# Nanobody variants against a Larkinella QdtA cupin protein

Target, the sugar 3,4-ketoisomerase QdtA cupin domain-containing protein from Larkinella: MATLYTLKSVKDQITELEKLTGLSFQRSYLIYKVPPGQLRGQHRHQNNHSILFCLTGTVTVFVQSAGCDAFYHLNNPNQALHLIPSDWRLLYDFSPDCIVLALASDLYSRLDYISEPYRPVLLPDKESVLN

Starting binder, a 124-residue nanobody: EVQVVESGGGLVQPGGSLRLSCAASGFTSSGSRIQYAWYRQAPGNQHERVAIITDKGILIYRDSVKGRFTISRDNAKNTGYLQMNSLKSEDTAVYYCATLDVGGDPFYNTEPYWGQGTQVTVSS

Backbone model:
Amino acid sequence: MATLYTLKSVKDQITELEKLTGLSFQRSYLIYKVPPGQLRGQHRHQNNHSILFCLTGTVTVFVQSAGCDAFYHLNNPNQALHLIPSDWRLLYDFSPDCIVLALASDLYSRLDYISEPYRPVLLPDKESVLN
Amino acid sequence: EVQVVESGGGLVQPGGSLRLSCAASGFTSSGSRIQYAWYRQAPGNQHERVAIITDKGILIYRDSVKGRFTISRDNAKNTGYLQMNSLKSEDTAVYYCATLDVGGDPFYNTEPYWGQGTQVTVSS
């Protein structure tokens, strides 16, 4: 089940996250210049944990766990969304200037990716988001 | 040249059904690499996402159409479909198909190609 943290640190977000989650991070990557209407994610993992930050702009993260669906509207860089491996995620409605920083606990492996969602993906008619 | 043509719109009573088709041609990739998305726009409104079938076969629906609309595709024909059942007056809009060829380069997001739209009118 995903957890949204509001970080207190201004200069040491990684140390705060490692304390909150118990994770060590092995890689990072950026998602940026996403064309209008495009989607990112569409998967879960066998082992990898992810942390998502929205550094500028806004993005909506749809998360599907085995038991429930949740929506996170990321609009502030102090928001850190922790996705556990079993959380199926879809990123959508990127603002034009949106930059997402992702941290990952594991090195990249194609074998770690699971594309199938648990249930049909239902997006809300109007944004009524949790965060 | 990539072409996207919608068809199947029309006038129907509330509770009725329509099937929209989205014929795509001119892509260089195989049909299994095409994402189909249906959007709609009523006068005075912004575009709304209705349904998407991704290149991976994942189905994504607007919540208000759940159980009433079904998106599908036929990869051999490079055609996407939107089956619309139990239509309501609020479904009245121009419906647009957007296609995305994701099979060319896995490291780039290409721009979607749009059809010109097909009118759906639900009125008693």

The site combines a target strand, V121 to L123, with a loop running from P35 to Q42. The binder's CDR2 pairs with the strand backbone to backbone and reaches Q42, while its CDR3 meets P35, Q38 and R40. Binder framework residues R49 and R62 form salt bridges with target D93 and D125, respectively.

Every structure and binding effect here is a computational prediction, not a measurement. Numbering is sequential along each chain and follows no antibody scheme. All mutations are in the binder, and each variant is built on the template, meaning the best design so far.

## 1. I60R

Which better describes the I60R variant: a stronger predicted binder than the template, or a weaker one?

Result: A much weaker one. Binder I60, in CDR2, rests against target V121 and L123. Arginine brings a long, charged side chain to this nonpolar patch, where it probably fits poorly. The variant has no reliable modelled pose, so its new contacts are unknown. I60 stays.

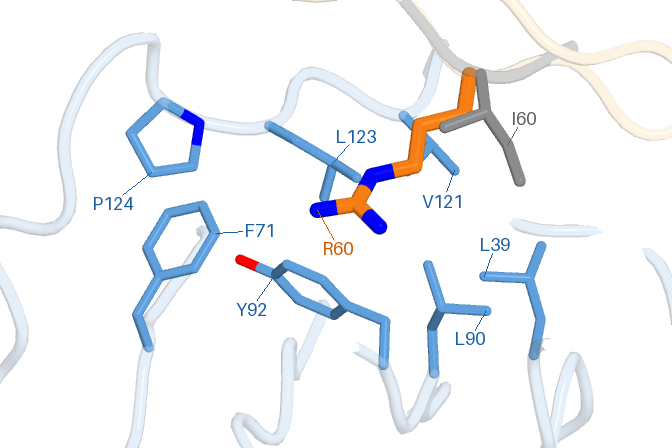
I60R laid onto the template's pose, with the old side chain gray, the new one orange, and target residues including L39, V121 and L123 blue. Dashes in these pictures mark polar contacts in a single prediction; the description keeps to bonds found in a majority of the models.

## 2. I60L/L100M

Up, down, or flat: predicted binding after I60L/L100M?

Result: Sharply down. Leucine keeps position 60 hydrophobic but moves its branch point, while methionine replaces the CDR3 leucine that lies against target Q38. Either change of shape could spoil the fit. The complex is too uncertain to separate them, and both are dropped.

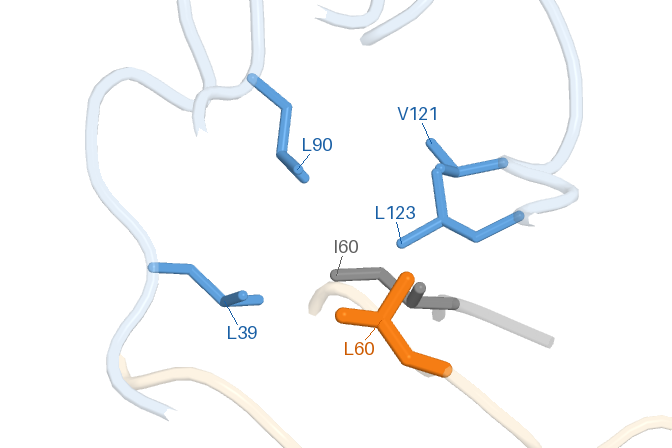
I60L beside target L39, L90, V121 and L123.

## 3. L59D/I60R

Following L59D/I60R, how does the binder compare with the template?

Result: It is predicted to bind far worse. In the template, binder L59 makes a main-chain hydrogen bond with target V121. Aspartate generally suits strand pairing poorly, but I60R alone already causes a large loss, and there is no trustworthy pose to show what L59D adds. The template is unchanged.

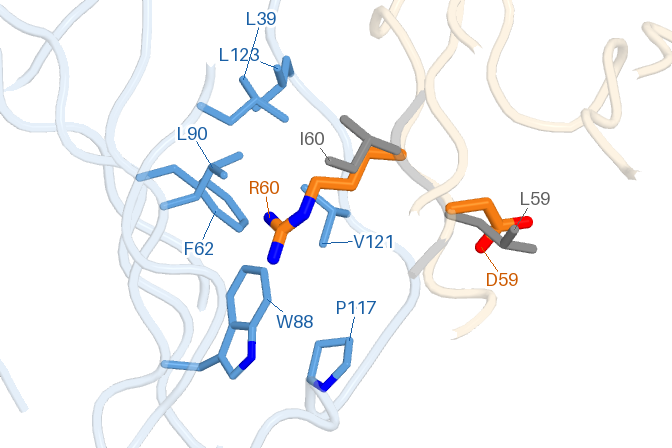
L59D/I60R overlaid on the template's pose, near target W88, L90, V121 and L123.

## 4. K56V/N109S

Is predicted binding gained or reduced with K56V/N109S?

Result: Greatly reduced. Binder K56, in CDR2, only grazes target G41, Q42 and S115, whereas N109, in CDR3, leans on target P35 and hydrogen-bonds to R40. Serine may be too short for those roles, though K56V could also be responsible. The variant cannot be placed reliably, and neither mutation is kept.

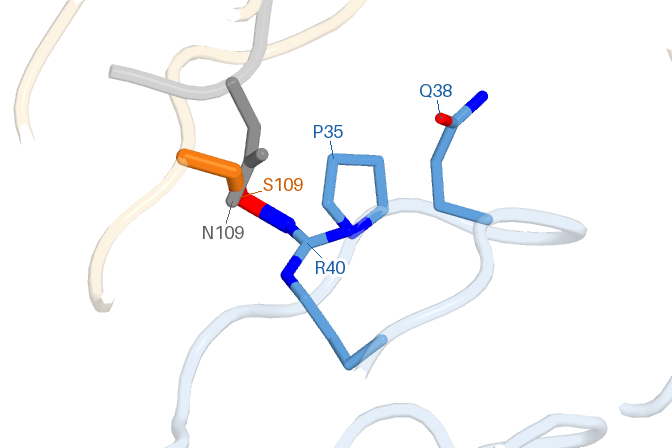
N109S with target P35, Q38 and R40.

## 5. K56F

Is the K56F variant expected to be a stronger binder than the template, or a weaker one?

Result: A far weaker one. The light contacts of binder K56 do not explain so large a loss, and no dependable pose emerges. A rigid aromatic ring may be hard to accommodate in polar surroundings that tolerate a flexible lysine. K56 remains.

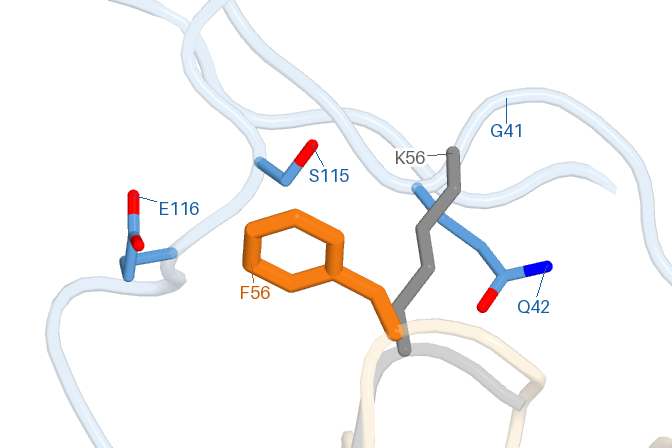
K56F near target G41, Q42, S115 and E116.

## 6. I60T

Does modelled binding go up, go down, or stay flat after I60T?

Result: It goes down steeply. Threonine shares isoleucine's branching at the beta carbon, but it is smaller and carries a hydroxyl. Its contacts are uncertain, but the loss suggests that branching alone is not enough beside target V121 and L123. The template keeps isoleucine.

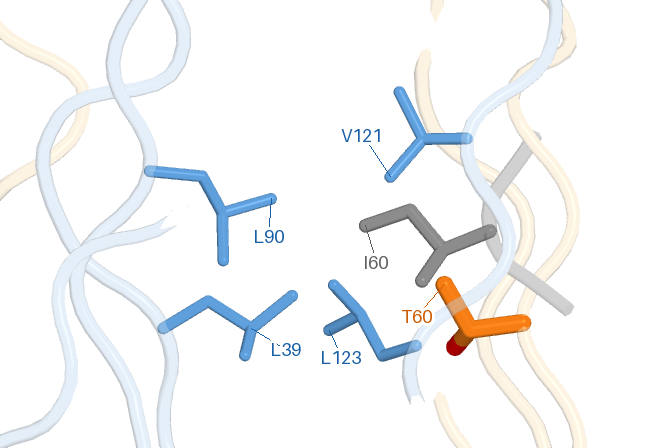
I60T among target L39, L90, V121 and L123.

## 7. T54Q/I58S/I60E

With T54Q/I58S/I60E, how does binding compare with that of the template?

Result: It is computed to be much worse. In the template's CDR2, T54 hydrogen-bonds to target Q42, I58 sits against W88 and P117, and I60 covers V121 and L123. The variant lengthens the first side chain and makes the other two polar or charged. Lost hydrophobic contact is a plausible cause, but no clear pose supports blaming any one mutation. All are discarded.

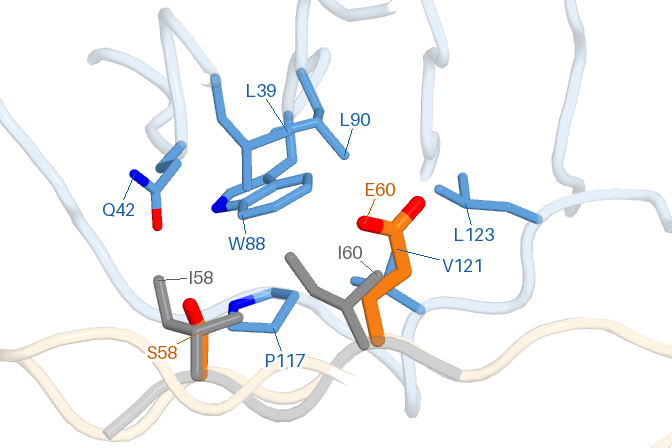
I58S/I60E laid onto the template's pose, with target Q42, W88, P117, V121 and L123.

## 8. I52P/I58L

Does I52P/I58L bring a gain or a reduction in predicted binding?

Result: A large reduction. Binder I52 only brushes target L39, but proline removes a backbone hydrogen-bond donor and could distort CDR2. Leucine at 58 also reshapes the side chain facing target W88 and P117. Without a credible pose, the cause stays open, and neither mutation carries forward.

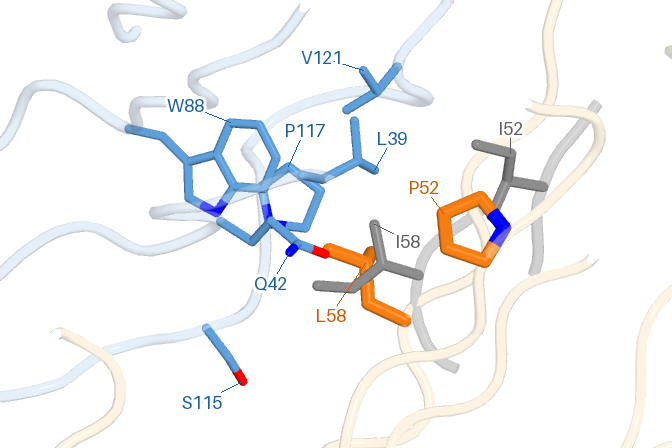
I52P/I58L with target L39, Q42, W88 and P117.

## 9. I60V

Which describes I60V: a stronger predicted binder than the template, or a weaker one?

Result: A weaker one, though the loss is smaller than with threonine or arginine. Valine remains nonpolar and beta-branched, but with one carbon fewer it may reach target V121 and L123 less well. That is an inference, since its placement is uncertain. I60 is retained.

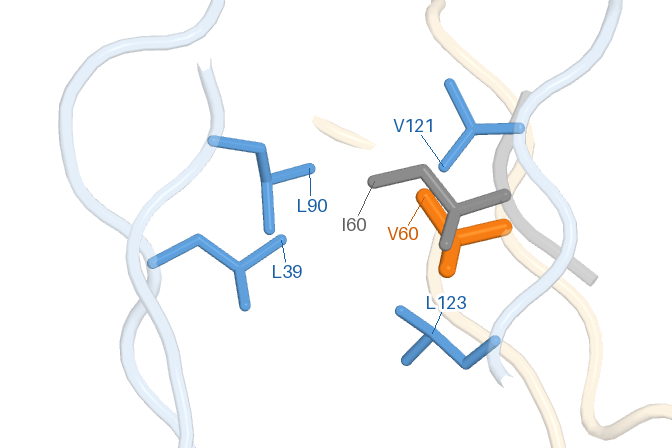
I60V next to target L39, L90, V121 and L123.

## 10. I58Y/L59M/Y61K

Up, down, or flat: expected binding after I58Y/L59M/Y61K?

Result: Far down. Binder L59 and Y61 hold the target strand through their backbones, so new side chains need not break those bonds directly. They might unsettle the segment, or tyrosine at 58 might crowd target W88 and P117. No convincing pose decides the matter, and the template stands.

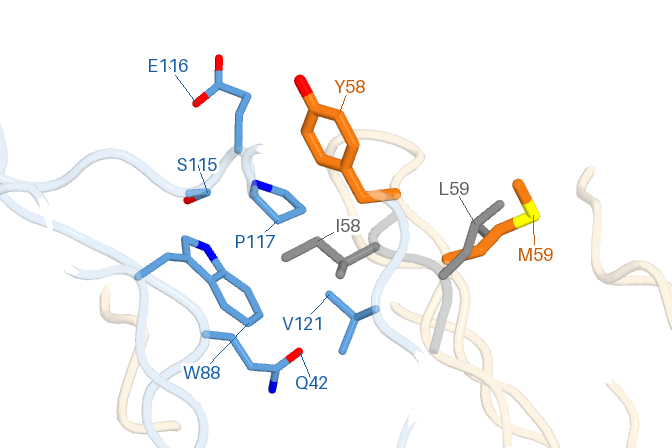
I58Y/L59M beside target W88, S115, P117 and V121.

## 11. T54S

Following T54S, how does the binder compare with the template?

Result: It is predicted to bind far better. Serine keeps the hydrogen bond to target Q42 while giving up threonine's methyl group and its packing against that residue. Binder K56 now lies against Q42 and bonds to the backbone of target G41, and binder Q35, in CDR1, bonds to the backbone of target G37. The backbone bond from binder T110 to target Q38 is lost.

Removing the methyl plausibly lets the binder settle more closely against this loop. The T54S variant becomes the template.

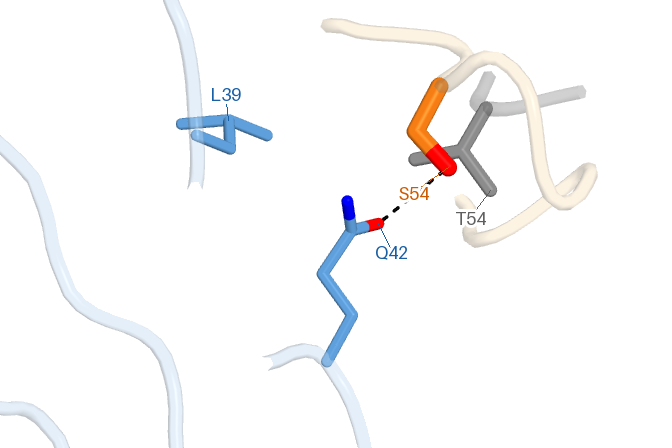
T54S with target L39 and Q42.

## 12. I58V/G104D/Y108R

Is computed binding gained or reduced with I58V/G104D/Y108R?

Result: Gained. The pose shifts, and binder residue 58 leaves target W88 for the hydrophobic group of L90, V121 and L123. In CDR3, R108 makes a backbone hydrogen bond to target Q38 where tyrosine had no lasting contact. Position 104 has none before or after.

Elsewhere, binder R49 gains a salt bridge to target D125, D55 bonds to target Q42, and K56 meets target S115. In exchange, R49 leaves target Y92, K56 loses its bond to target G41, and I60 leaves target V121. The smaller valine may permit this new seating, but its effect is not isolated. All three mutations enter the template.

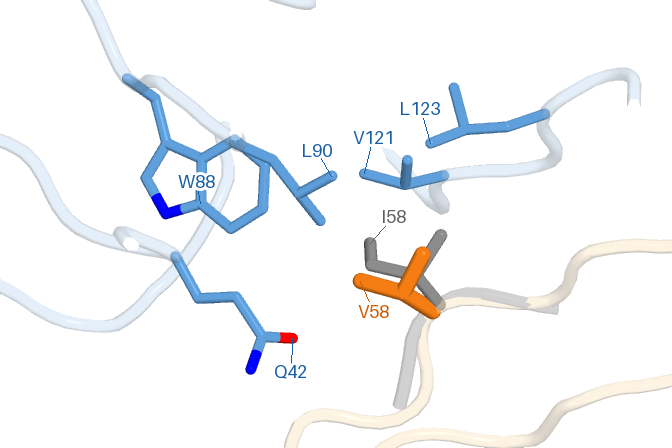
I58V with the earlier binder laid onto the new pose, near target W88, L90, V121 and L123.

## 13. S32D/V58I/F107Y

Is S32D/V58I/F107Y modelled as a stronger binder than the template, or a weaker one?

Result: A weaker one. Isoleucine at 58 returns to target W88, and the pose shifts, reversing the contact changes just described for binder R49, D55, K56 and I60. In CDR3, F107 rests on target Y29 and bonds through its backbone to target R40, but tyrosine holds neither contact. Binder position 32, in CDR1, makes no consistent contact in either form.

The reversal supports a link between residue 58 and the pose, although the added hydroxyl at 107 may also be costly. None of these mutations is kept.

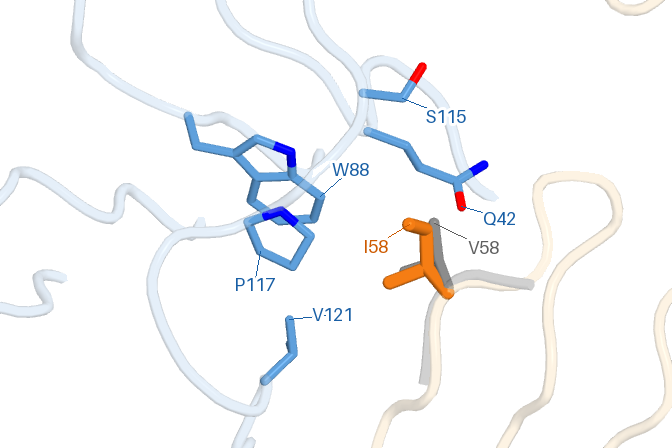
V58I with the earlier binder overlaid on the new pose, beside target Q42, W88, P117 and V121.

## 14. D55S/V58I/L59V

Does predicted binding move up, move down, or stay flat after D55S/V58I/L59V?

Result: It moves a long way down. Serine at 55 loses aspartate's hydrogen bond to target Q42, perhaps for lack of reach. The pose shifts again, with binder I58 against target W88 and P117. Binder L59 pairs with the backbone of target V121 and L123 and touches L122, whereas V59 merely skims V121.

Binder Y61 picks up a backbone bond to target V121, but this and other gains apparently cannot offset the losses along CDR2. Individual effects remain unresolved, and the template is unchanged.

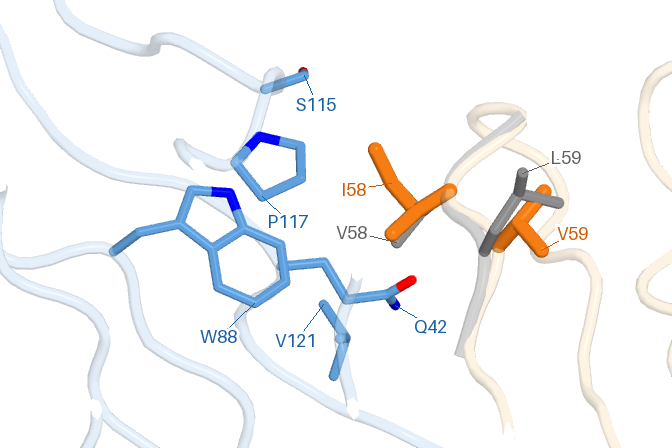
V58I/L59V with the earlier binder laid onto the new pose, near target Q42, W88, P117 and V121.

## 15. G57N/T110V

After G57N/T110V, how does the binder compare with the template?

Result: It is predicted to bind better. Binder residue 57, in CDR2, stays in marginal contact with target V121, and residue 110, in CDR3, keeps its backbone bond to target Q38, which is present again in this template. These contacts do not explain the gain, though the threonine hydroxyl appears dispensable. Both mutations join the template.

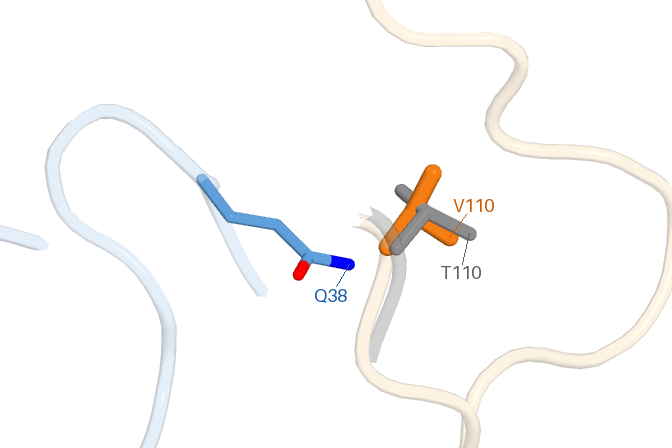
T110V beside target Q38.

## 16. Y61M

Is predicted binding gained or reduced with Y61M?

Result: Neither; it is about the same. Methionine, like tyrosine, lies against target L122, suggesting that this CDR2 position does not need a ring. It adds main-chain bonds with target L123 and D125, while binder V58 loses contact with target L123 and binder P106 loses its backbone bond to target R40. These changes may cancel out, and Y61 stays.

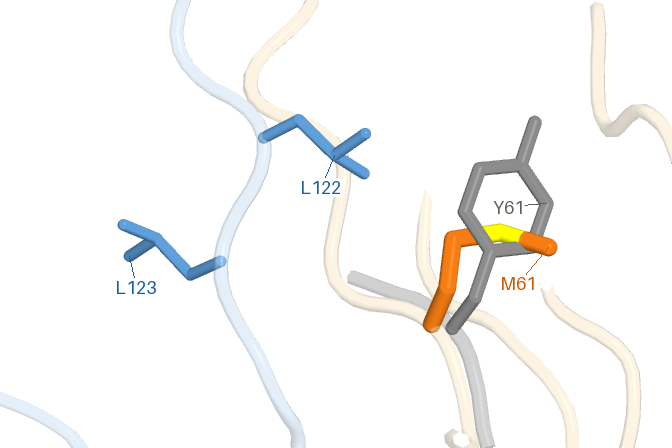
Y61M with target L122 and L123.

## What this target wants from a binder

The best design is variant 15, which carries T54S/G57N/I58V/G104D/Y108R/T110V. It is predicted to bind far better than the starting nanobody, with a confidently modelled interface.

Its sequence: EVQVVESGGGLVQPGGSLRLSCAASGFTSSGSRIQYAWYRQAPGNQHERVAIISDKNVLIYRDSVKGRFTISRDNAKNTGYLQMNSLKSEDTAVYYCATLDVGDDPFRNVEPYWGQGTQVTVSS

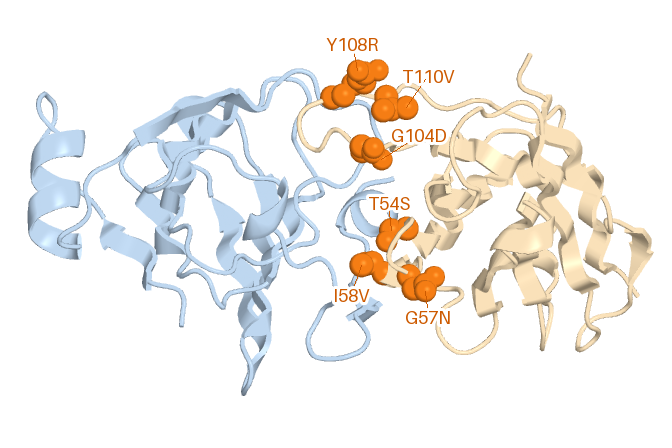
The whole final complex, with the target pale blue, the binder pale orange, and side chains that differ from the start as orange spheres.

Along the target's V121 to L123 strand, the predictions favor backbone pairing supported by closely fitting hydrophobic side chains. Binder L59 supplies the pairing, V58 fits among target L39, L90, V121 and L123, and I60 meets target L39, Y92 and L123. Isoleucine is preferred at 60 over valine, and strongly over threonine or arginine. Position 61 accepts tyrosine or methionine.

Around target Q42, they favor compact hydrogen-bonding side chains. Serine at binder position 54 is the only individually demonstrated improvement in predicted binding, and it works alongside D55 and a flexible K56. CDR3 holds target Q38 and R40 largely through its backbone, with binder F107 against target Y29 and Y108, and binder N109 bonding to target R40 and the backbone of Y32 and K33. Framework R49 supplies a positive charge for target D93 and D125.

The predictions argue against polarity or charge at binder position 60, an extra methyl at 54, and phenylalanine at 56. Restoring isoleucine at 58, placing proline at 52, or replacing D55, L59, L100, F107 or N109 also calls for caution, although those mutations are tested only in combination.